A phenylalanine stands out among the acidic residues on a largely helical face of the target, a SaV-like protein. The binder is a nanobody, and both chains are numbered sequentially.

Target sequence: MSGGHFNYKQIVLLDMADDIGSAIFNNDSTEKDMFGDNIGNRYSPETIAEFEKAVKALKLAYVYAQRIDWLLSGDDGEDSFHKRLQAQLGELK

Starting nanobody: QVQLQESGGGSVQAGGSLKLSCAASGRTDGIYAMGWFRQAPGQDREFVATITLLGRTFYADSVKGRFTISRDNAKNTGYLQMNSLKPEDTAVYYCAAAGLFLNPRSGKYDYWGQGTQVTVSS

Computed backbone of the complex, before any changes:
Amino acid sequence: MSGGHFNYKQIVLLDMADDIGSAIFNNDSTEKDMFGDNIGNRYSPETIAEFEKAVKALKLAYVYAQRIDWLLSGDDGEDSFHKRLQAQLGELK
Amino acid sequence: QVQLQESGGGSVQAGGSLKLSCAASGRTDGIYAMGWFRQAPGQDREFVATITLLGRTFYADSVKGRFTISRDNAKNTGYLQMNSLKPEDTAVYYCAAAGLFLNPRSGKYDYWGQGTQVTVSS
Repeated sequence: MSGGHFNYKQIVLLDMADDIGSAIFNNDSTEKDMFGDNIGNRYSPETIAEFEKAVKALKLAYVYAQRIDWLLSGDDGEDSFHKRLQAQLGELK
Repeated sequence: QVQLQESGGGSVQAGGSLKLSCAASGRTDGIYAMGWFRQAPGQDREFVATITLLGRTFYADSVKGRFTISRDNAKNTGYLQMNSLKPEDTAVYYCAAAGLFLNPRSGKYDYWGQGTQVTVSS
């Protein structure tokens, strides 16, 4: 349950991560839009690797912002904050 | 610990429709993505669709325009509306769920249901 300390602005980080994820997903697609252009951007694997790093970075920032939001809002105490933070950071590996 | 239970499978004639449901229970607060996969006999498990917590959807090309994935976050339930069904859609359909760091291309889902049979006859 969110505490609302940041007025929920941290969700933008997750939304941007989802949008970049869509670009990664569609990169090699041969599907065409209504003008006959590929929906996939055909970026190199090297470039897509940077996109994947960006998704992880945005999700990491979201995790910290969300944990701090719950702590500053009083929804977590310090013990719960550290426990939940470590659990979510562990998922990153 | 998350348990996923599919429902809504069955038999239908080609051109028909079915709606699958996937109810999540247990510690559902860590679920970021809910998705559907399918496996026909003798074939590898195939990605069908996924939806994120924020409502972003991803579809396999073979189902685009025919299938619609959705979720009700308050009920921890995902749905797959399957329209214009074809015999090649015949498979066991599996619900899957994953945490925040799901990679959109390589997608490693952490939790799986037991599967529900969908059979489409001509």

All structures and binding effects here come from computer modelling, not experiment. The nanobody initially rests against that phenylalanine, F25, and reaches the target's nearby D18 and D19, as well as K59 on another helical stretch. Every mutation is in the nanobody, and each variant is built from and compared with the incumbent, the best design so far.

## Variant 1: positions 56 and 105

The mutations are R to I at position 56, in CDR2, and R to E at position 105, in CDR3. R56 lies against target D18 and forms a salt bridge with D19, while R105 rests on target I24 and F25. The variant is predicted to bind worse. It has no reliable pose, but losing positive charge beside an acidic surface is a plausible cause.

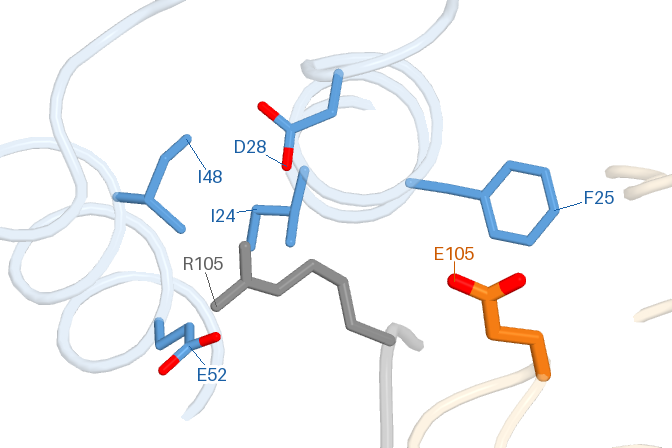
R to E at position 105, overlaid on the earlier pose near target I24, F25 and E52, with the old side chain gray, the new orange and target residues blue. Dashes in these pictures mark polar contacts in a single prediction; the description keeps to bonds found in a majority of the models.

## Variant 2: positions 54 and 99

Here L becomes D at position 54 and G becomes R at position 99. L54 nestles against target I11, L14 and D15, whereas G99 only grazes target E91. These changes are expected to hurt badly. The binding geometry is uncertain, though aspartate would bring charge to a hydrophobic patch bordered by acids.

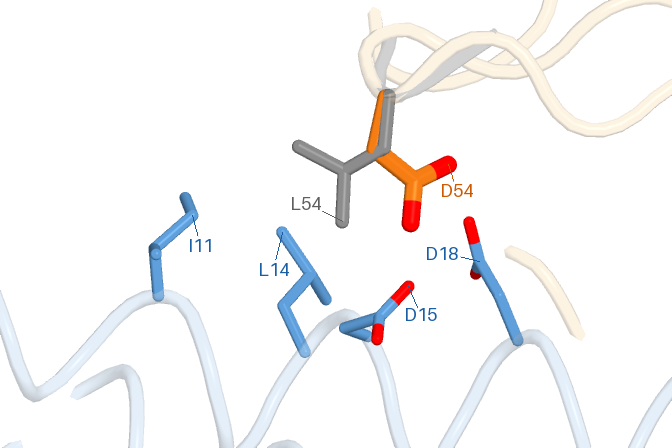
L to D at position 54, overlaid on the earlier pose beside target I11, L14 and D15.

## Variant 3: positions 104 and 105

P to N at position 104 accompanies R to T at position 105. The proline brushes target F25, and the arginine covers target I24 and F25. Predicted binding is far worse, with no dependable pose. Threonine may lack the reach and charge this spot favors.

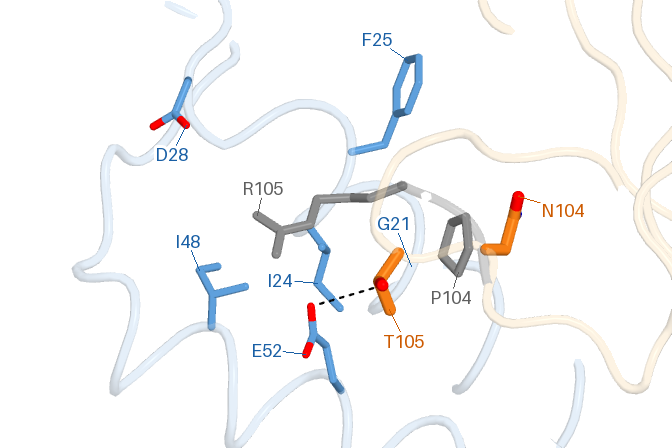
P to N at position 104 and R to T at position 105, near target I24 and F25.

## Variant 4: positions 100 and 101

CDR3 receives L to Y at position 100 and F to I at position 101. L100 contacts target L14 and K59, hydrogen-bonding to the latter through its backbone. F101 lies across target K59, V63, E91 and L92. The pair is expected to hurt. No trustworthy pose emerges to show which mutation matters.

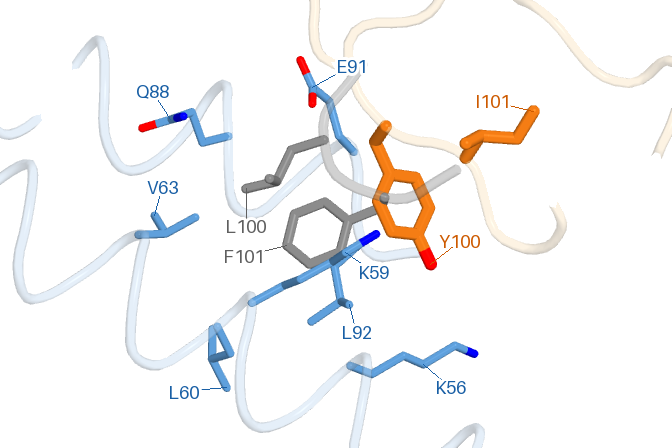
L to Y at position 100 and F to I at position 101, overlaid on the earlier pose near target K59, V63 and L92.

## Variant 5: positions 32 and 101

Y changes to L at position 32, in CDR1, and F to G at position 101. Y32 touches target L14 and hydrogen-bonds to D18, while F101 covers the target patch around V63. The variant is predicted to bind much worse and cannot be placed reliably. Leucine cannot supply tyrosine's side-chain hydrogen bond, and glycine may loosen CDR3.

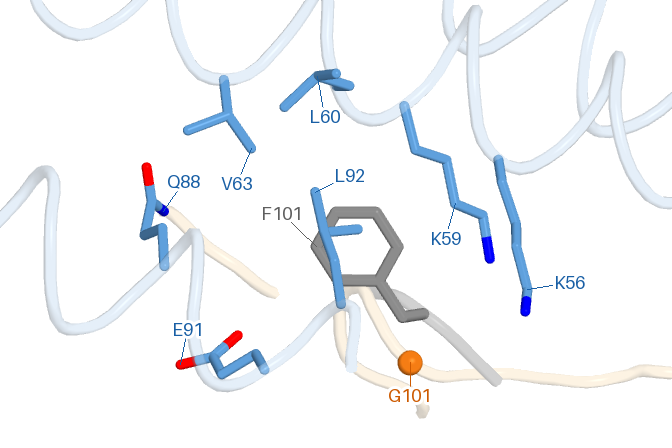
F to G at position 101, near target K59, V63, E91 and L92.

## Variant 6: positions 56 and 105

R becomes K at both position 56 and position 105. The first arginine pairs with target D19, and the second leans on target I24 and F25. This variant is predicted to bind better and becomes the incumbent. K56 keeps the D19 salt bridge and the D18 contact, while K105 only skims I24. Both charges survive, unlike in variant 1, but the contacts do not explain the gain.

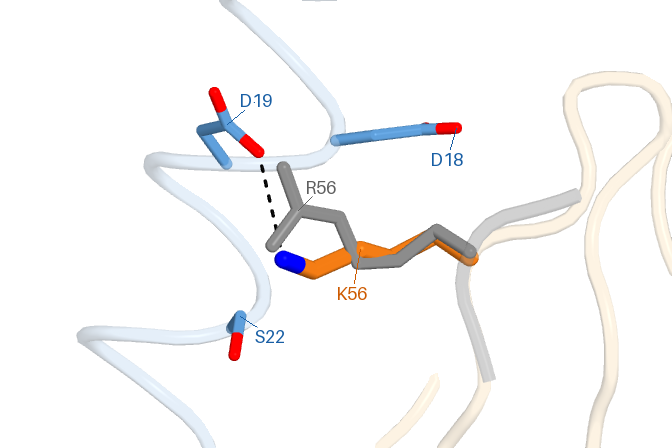
R to K at position 56, beside target D18, D19 and S22.

## Variant 7: positions 100 and 102

The mutations are L to K at position 100 and L to F at position 102. Both leucines make backbone hydrogen bonds to target K59, and L100 also rests against it. Binding is predicted to be worse. K100 keeps its bond and meets target Y62, but F102 loses its own. Nanobody P104 settles against target F25 while F101 leaves target V63, suggesting an unfavorable shift of the loop.

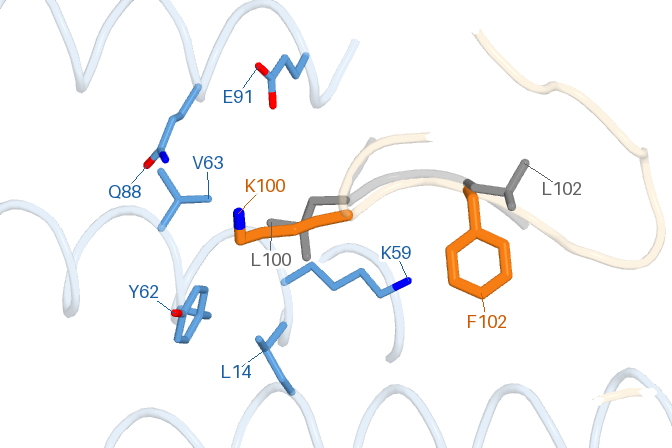
L to K at position 100 and L to F at position 102, around target K59, Y62 and V63.

## Variant 8: positions 56 and 99

K returns to R at position 56, alongside G to A at position 99. K56 bridges to target D19, and G99 sits at the edge of target E91. The combination is expected to hurt greatly, and its pose is unresolved. Because the starting design accommodates R56, suspicion falls on alanine, which allows fewer backbone shapes than glycine.

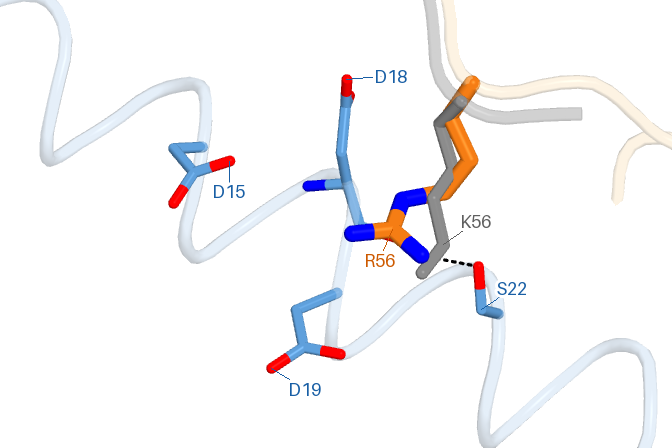
K to R at position 56, near target D18 and D19.

## Variant 9: positions 54 and 58

CDR2 takes L to R at position 54 and F to K at position 58. L54 covers target I11, L14 and D15, and F58 lies over target G21, S22 and F25. The model predicts far worse binding and finds no convincing pose. Even on an acidic face, positive charge seems a poor substitute for hydrophobic packing.

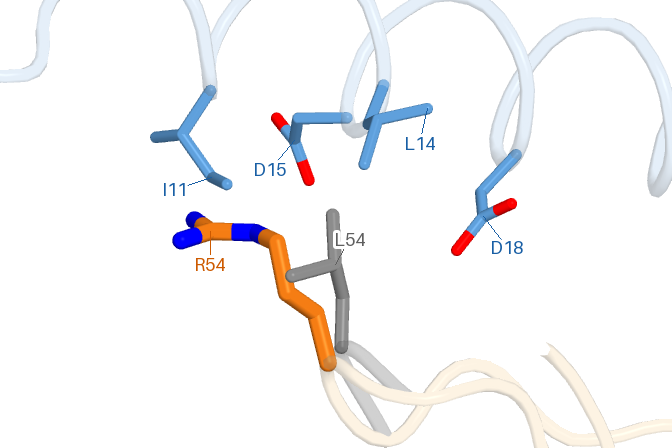
L to R at position 54, overlaid on the earlier pose beside target I11, L14 and D15.

## Variant 10: positions 104 and 107

P to L at position 104 comes with G to L at position 107. Neither old residue contacts the target consistently in the incumbent. Together the mutations are expected to help, and both carry forward. L104 now rests on target G21, L107 brushes target F25, and nanobody Y32 gains contact with target K59. Glycine leaves a helix surface open, so leucine may be filling the space above G21.

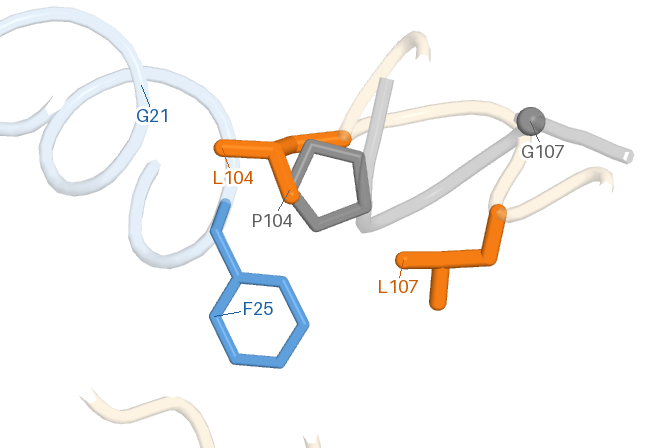
P to L at position 104 and G to L at position 107, near target G21 and F25.

## Variant 11: positions 54 and 58

L becomes F at position 54, and F becomes Y at position 58. The old residues cover target I11, L14 and D15, and target G21, S22 and F25, respectively. The variant is predicted to bind far worse. F54 loses D15 and Y58 loses G21. Nanobody Y32 also leaves target K59, although L100 gains target L14. The larger side chains probably disturb a close fit.

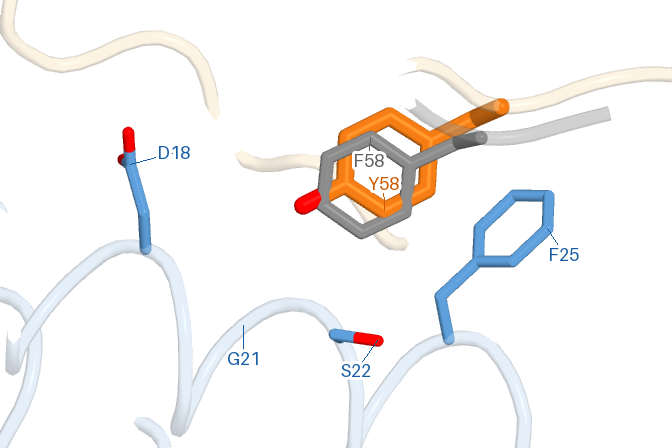
F to Y at position 58, beside target G21, S22 and F25.

## Variant 12: positions 32 and 107

The changes are Y to V at position 32 and L to M at position 107. Y32 touches target L14 and K59 and hydrogen-bonds to D18, while L107 grazes target F25. Much worse binding is predicted, without a credible pose. As in variant 5, losing the tyrosine's reach and hydroxyl is a likely contributor.

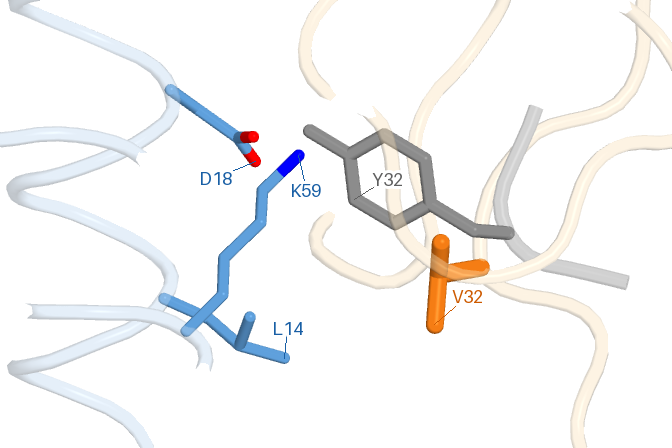
Y to V at position 32, near target L14, D18 and K59.

## Variant 13: positions 101 and 110

F to P at position 101 is paired with D to E at position 110. F101 spans target K59, L60, V63, E91 and L92, whereas D110 has no stable contact. The pair is expected to hurt severely. The pose is uncertain, but proline could distort the backbone between the nanobody residues that bond to target K59.

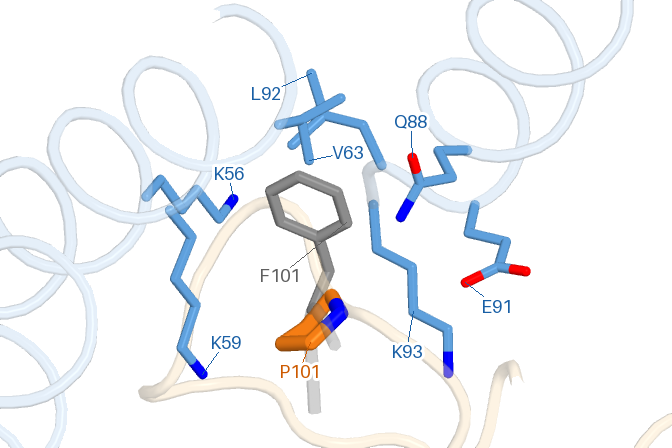
F to P at position 101, overlaid on the earlier pose near target K59, V63 and L92.

## Variant 14: positions 59 and 101

Y changes to H at position 59, in CDR2, and F to Y at position 101. Nanobody Y59 skims target F25, and F101 occupies the target patch around V63. This variant is predicted to bind far worse. H59 still skims F25, but Y101 retains only a glancing contact with target K59. Its added hydroxyl may not fit where the ring sat.

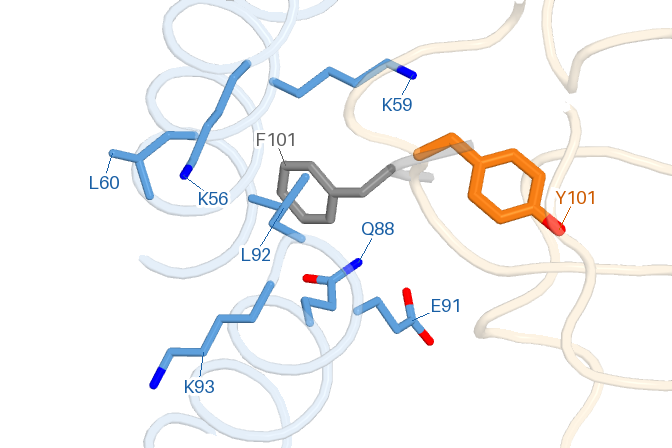
F to Y at position 101, near target K59, E91 and L92.

## Variant 15: positions 100 and 101

L to Y at position 100 now accompanies F to V at position 101. L100 holds target K59, and F101 extends from that lysine to target L92. The prediction is for much worse binding, with no settled pose. As in variant 4, a bulky ring beside a beta-branched residue may misshape the loop.

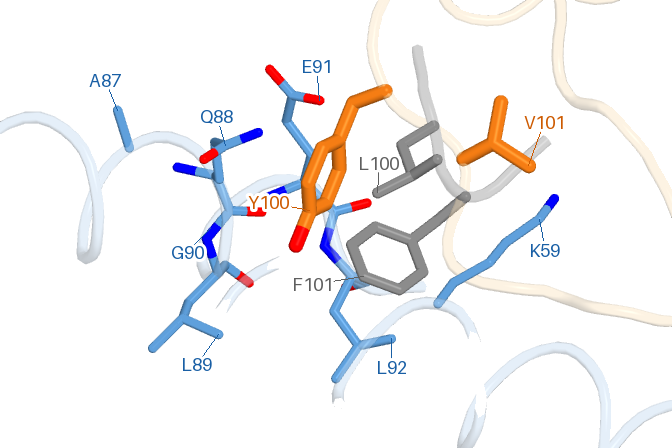
L to Y at position 100 and F to V at position 101, overlaid on the earlier pose near target K59, E91 and L92.

## Variant 16: positions 98 and 104

A becomes G at position 98, and L becomes I at position 104. A98 has no regular target contact, while L104 sits on target G21. Predicted binding is essentially unchanged, and the incumbent stays. Neither new residue contacts the target consistently, but nanobody K105 gains target F25, perhaps offsetting the loss at G21.

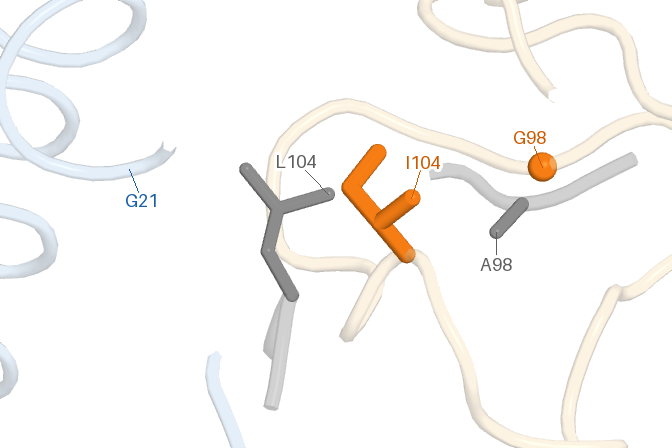
L to I at position 104 and A to G at position 98, with target G21.

## Variant 17: positions 30 and 99

The mutations are G to M at position 30, in CDR1, and G to A at position 99. G30 makes no lasting contact, and G99 just reaches target E91. They are expected to hurt substantially, and no reliable pose results. Every replacement of G99 has come with a large predicted loss, suggesting a structural role, though none is tested alone.

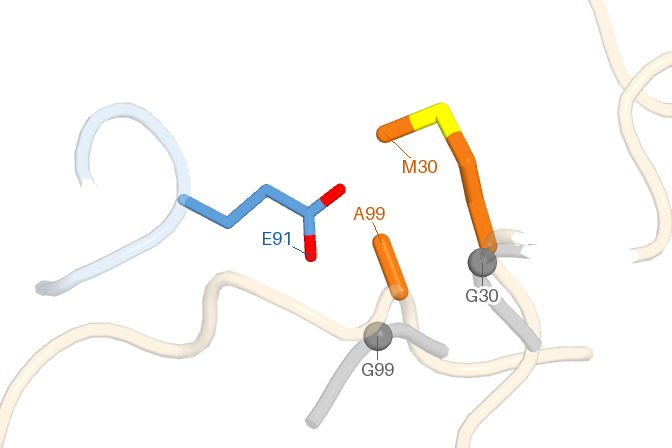
G to M at position 30 and G to A at position 99, overlaid on the earlier pose with target E91.

## Variant 18: positions 101 and 105

F changes to N at position 101, and K returns to R at position 105. F101 covers target K59, L60, V63, E91 and L92, while K105 lightly touches target I24, I48 and E52. The variant is predicted to bind better and becomes the incumbent.

N101 merely grazes target E91 and L92, but R105 lies against I24 and I48 and forms a salt bridge with E52. Nanobody N103 gains a hydrogen bond to target E52, L102 bonds through its backbone to target K59, and L100 reaches target L92. Since the starting R105 lacks this salt bridge, the gain may reflect a repositioned loop, and neither mutation earns sole credit.

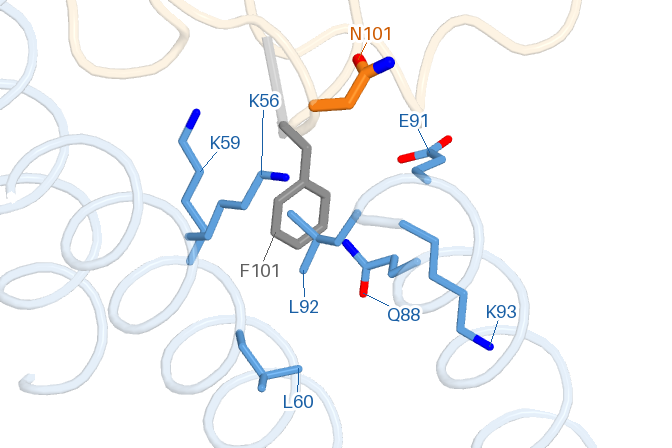
F to N at position 101, near target K59, E91 and L92.

## What the target wants

Variant 18 is the best design overall, differing from the start by K56, N101, L104 and L107. It is predicted to bind far better than the starting nanobody, with moderate confidence in the modelled interface.

Final nanobody: QVQLQESGGGSVQAGGSLKLSCAASGRTDGIYAMGWFRQAPGQDREFVATITLLGKTFYADSVKGRFTISRDNAKNTGYLQMNSLKPEDTAVYYCAAAGLNLNLRSLKYDYWGQGTQVTVSS

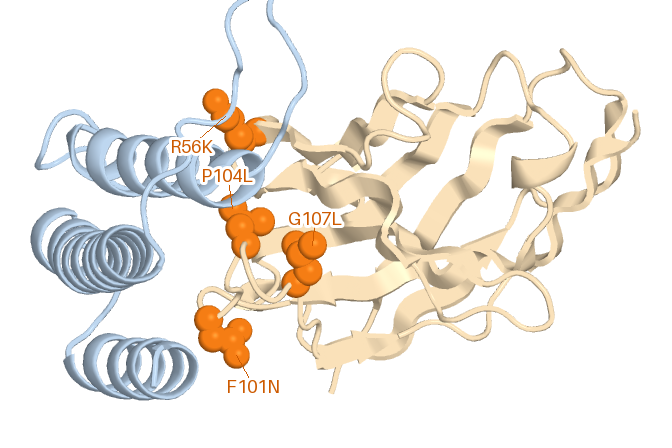
The final complex, with the target pale blue, the nanobody pale orange and side chains that differ from the start as orange spheres.

The predictions favor closely fitted hydrophobic side chains on the nanobody: L54 against target I11 and L14, F47 and F58 against target F25, and L104 over target G21, though isoleucine appears tolerable there. They also favor keeping nanobody Y32 and T52, which hydrogen-bond to target D18.

Positive charge is favored where it has an acidic partner, with nanobody K56 meeting target D19 and R105 meeting target E52. Framework K64 likewise pairs with target E31, despite the like charge of nanobody D61 nearby.

In CDR3, the predictions favor retaining G99 and the backbone bonds from L100 and L102 to target K59. Position 101 need not be aromatic, although asparagine is the only replacement to appear in an improved variant. Because all mutations come in pairs, the cautions are tentative: avoid charge or extra bulk at positions 54 and 58, aliphatic residues at 32, tyrosine at 100, and loss of positive charge at 56 and 105.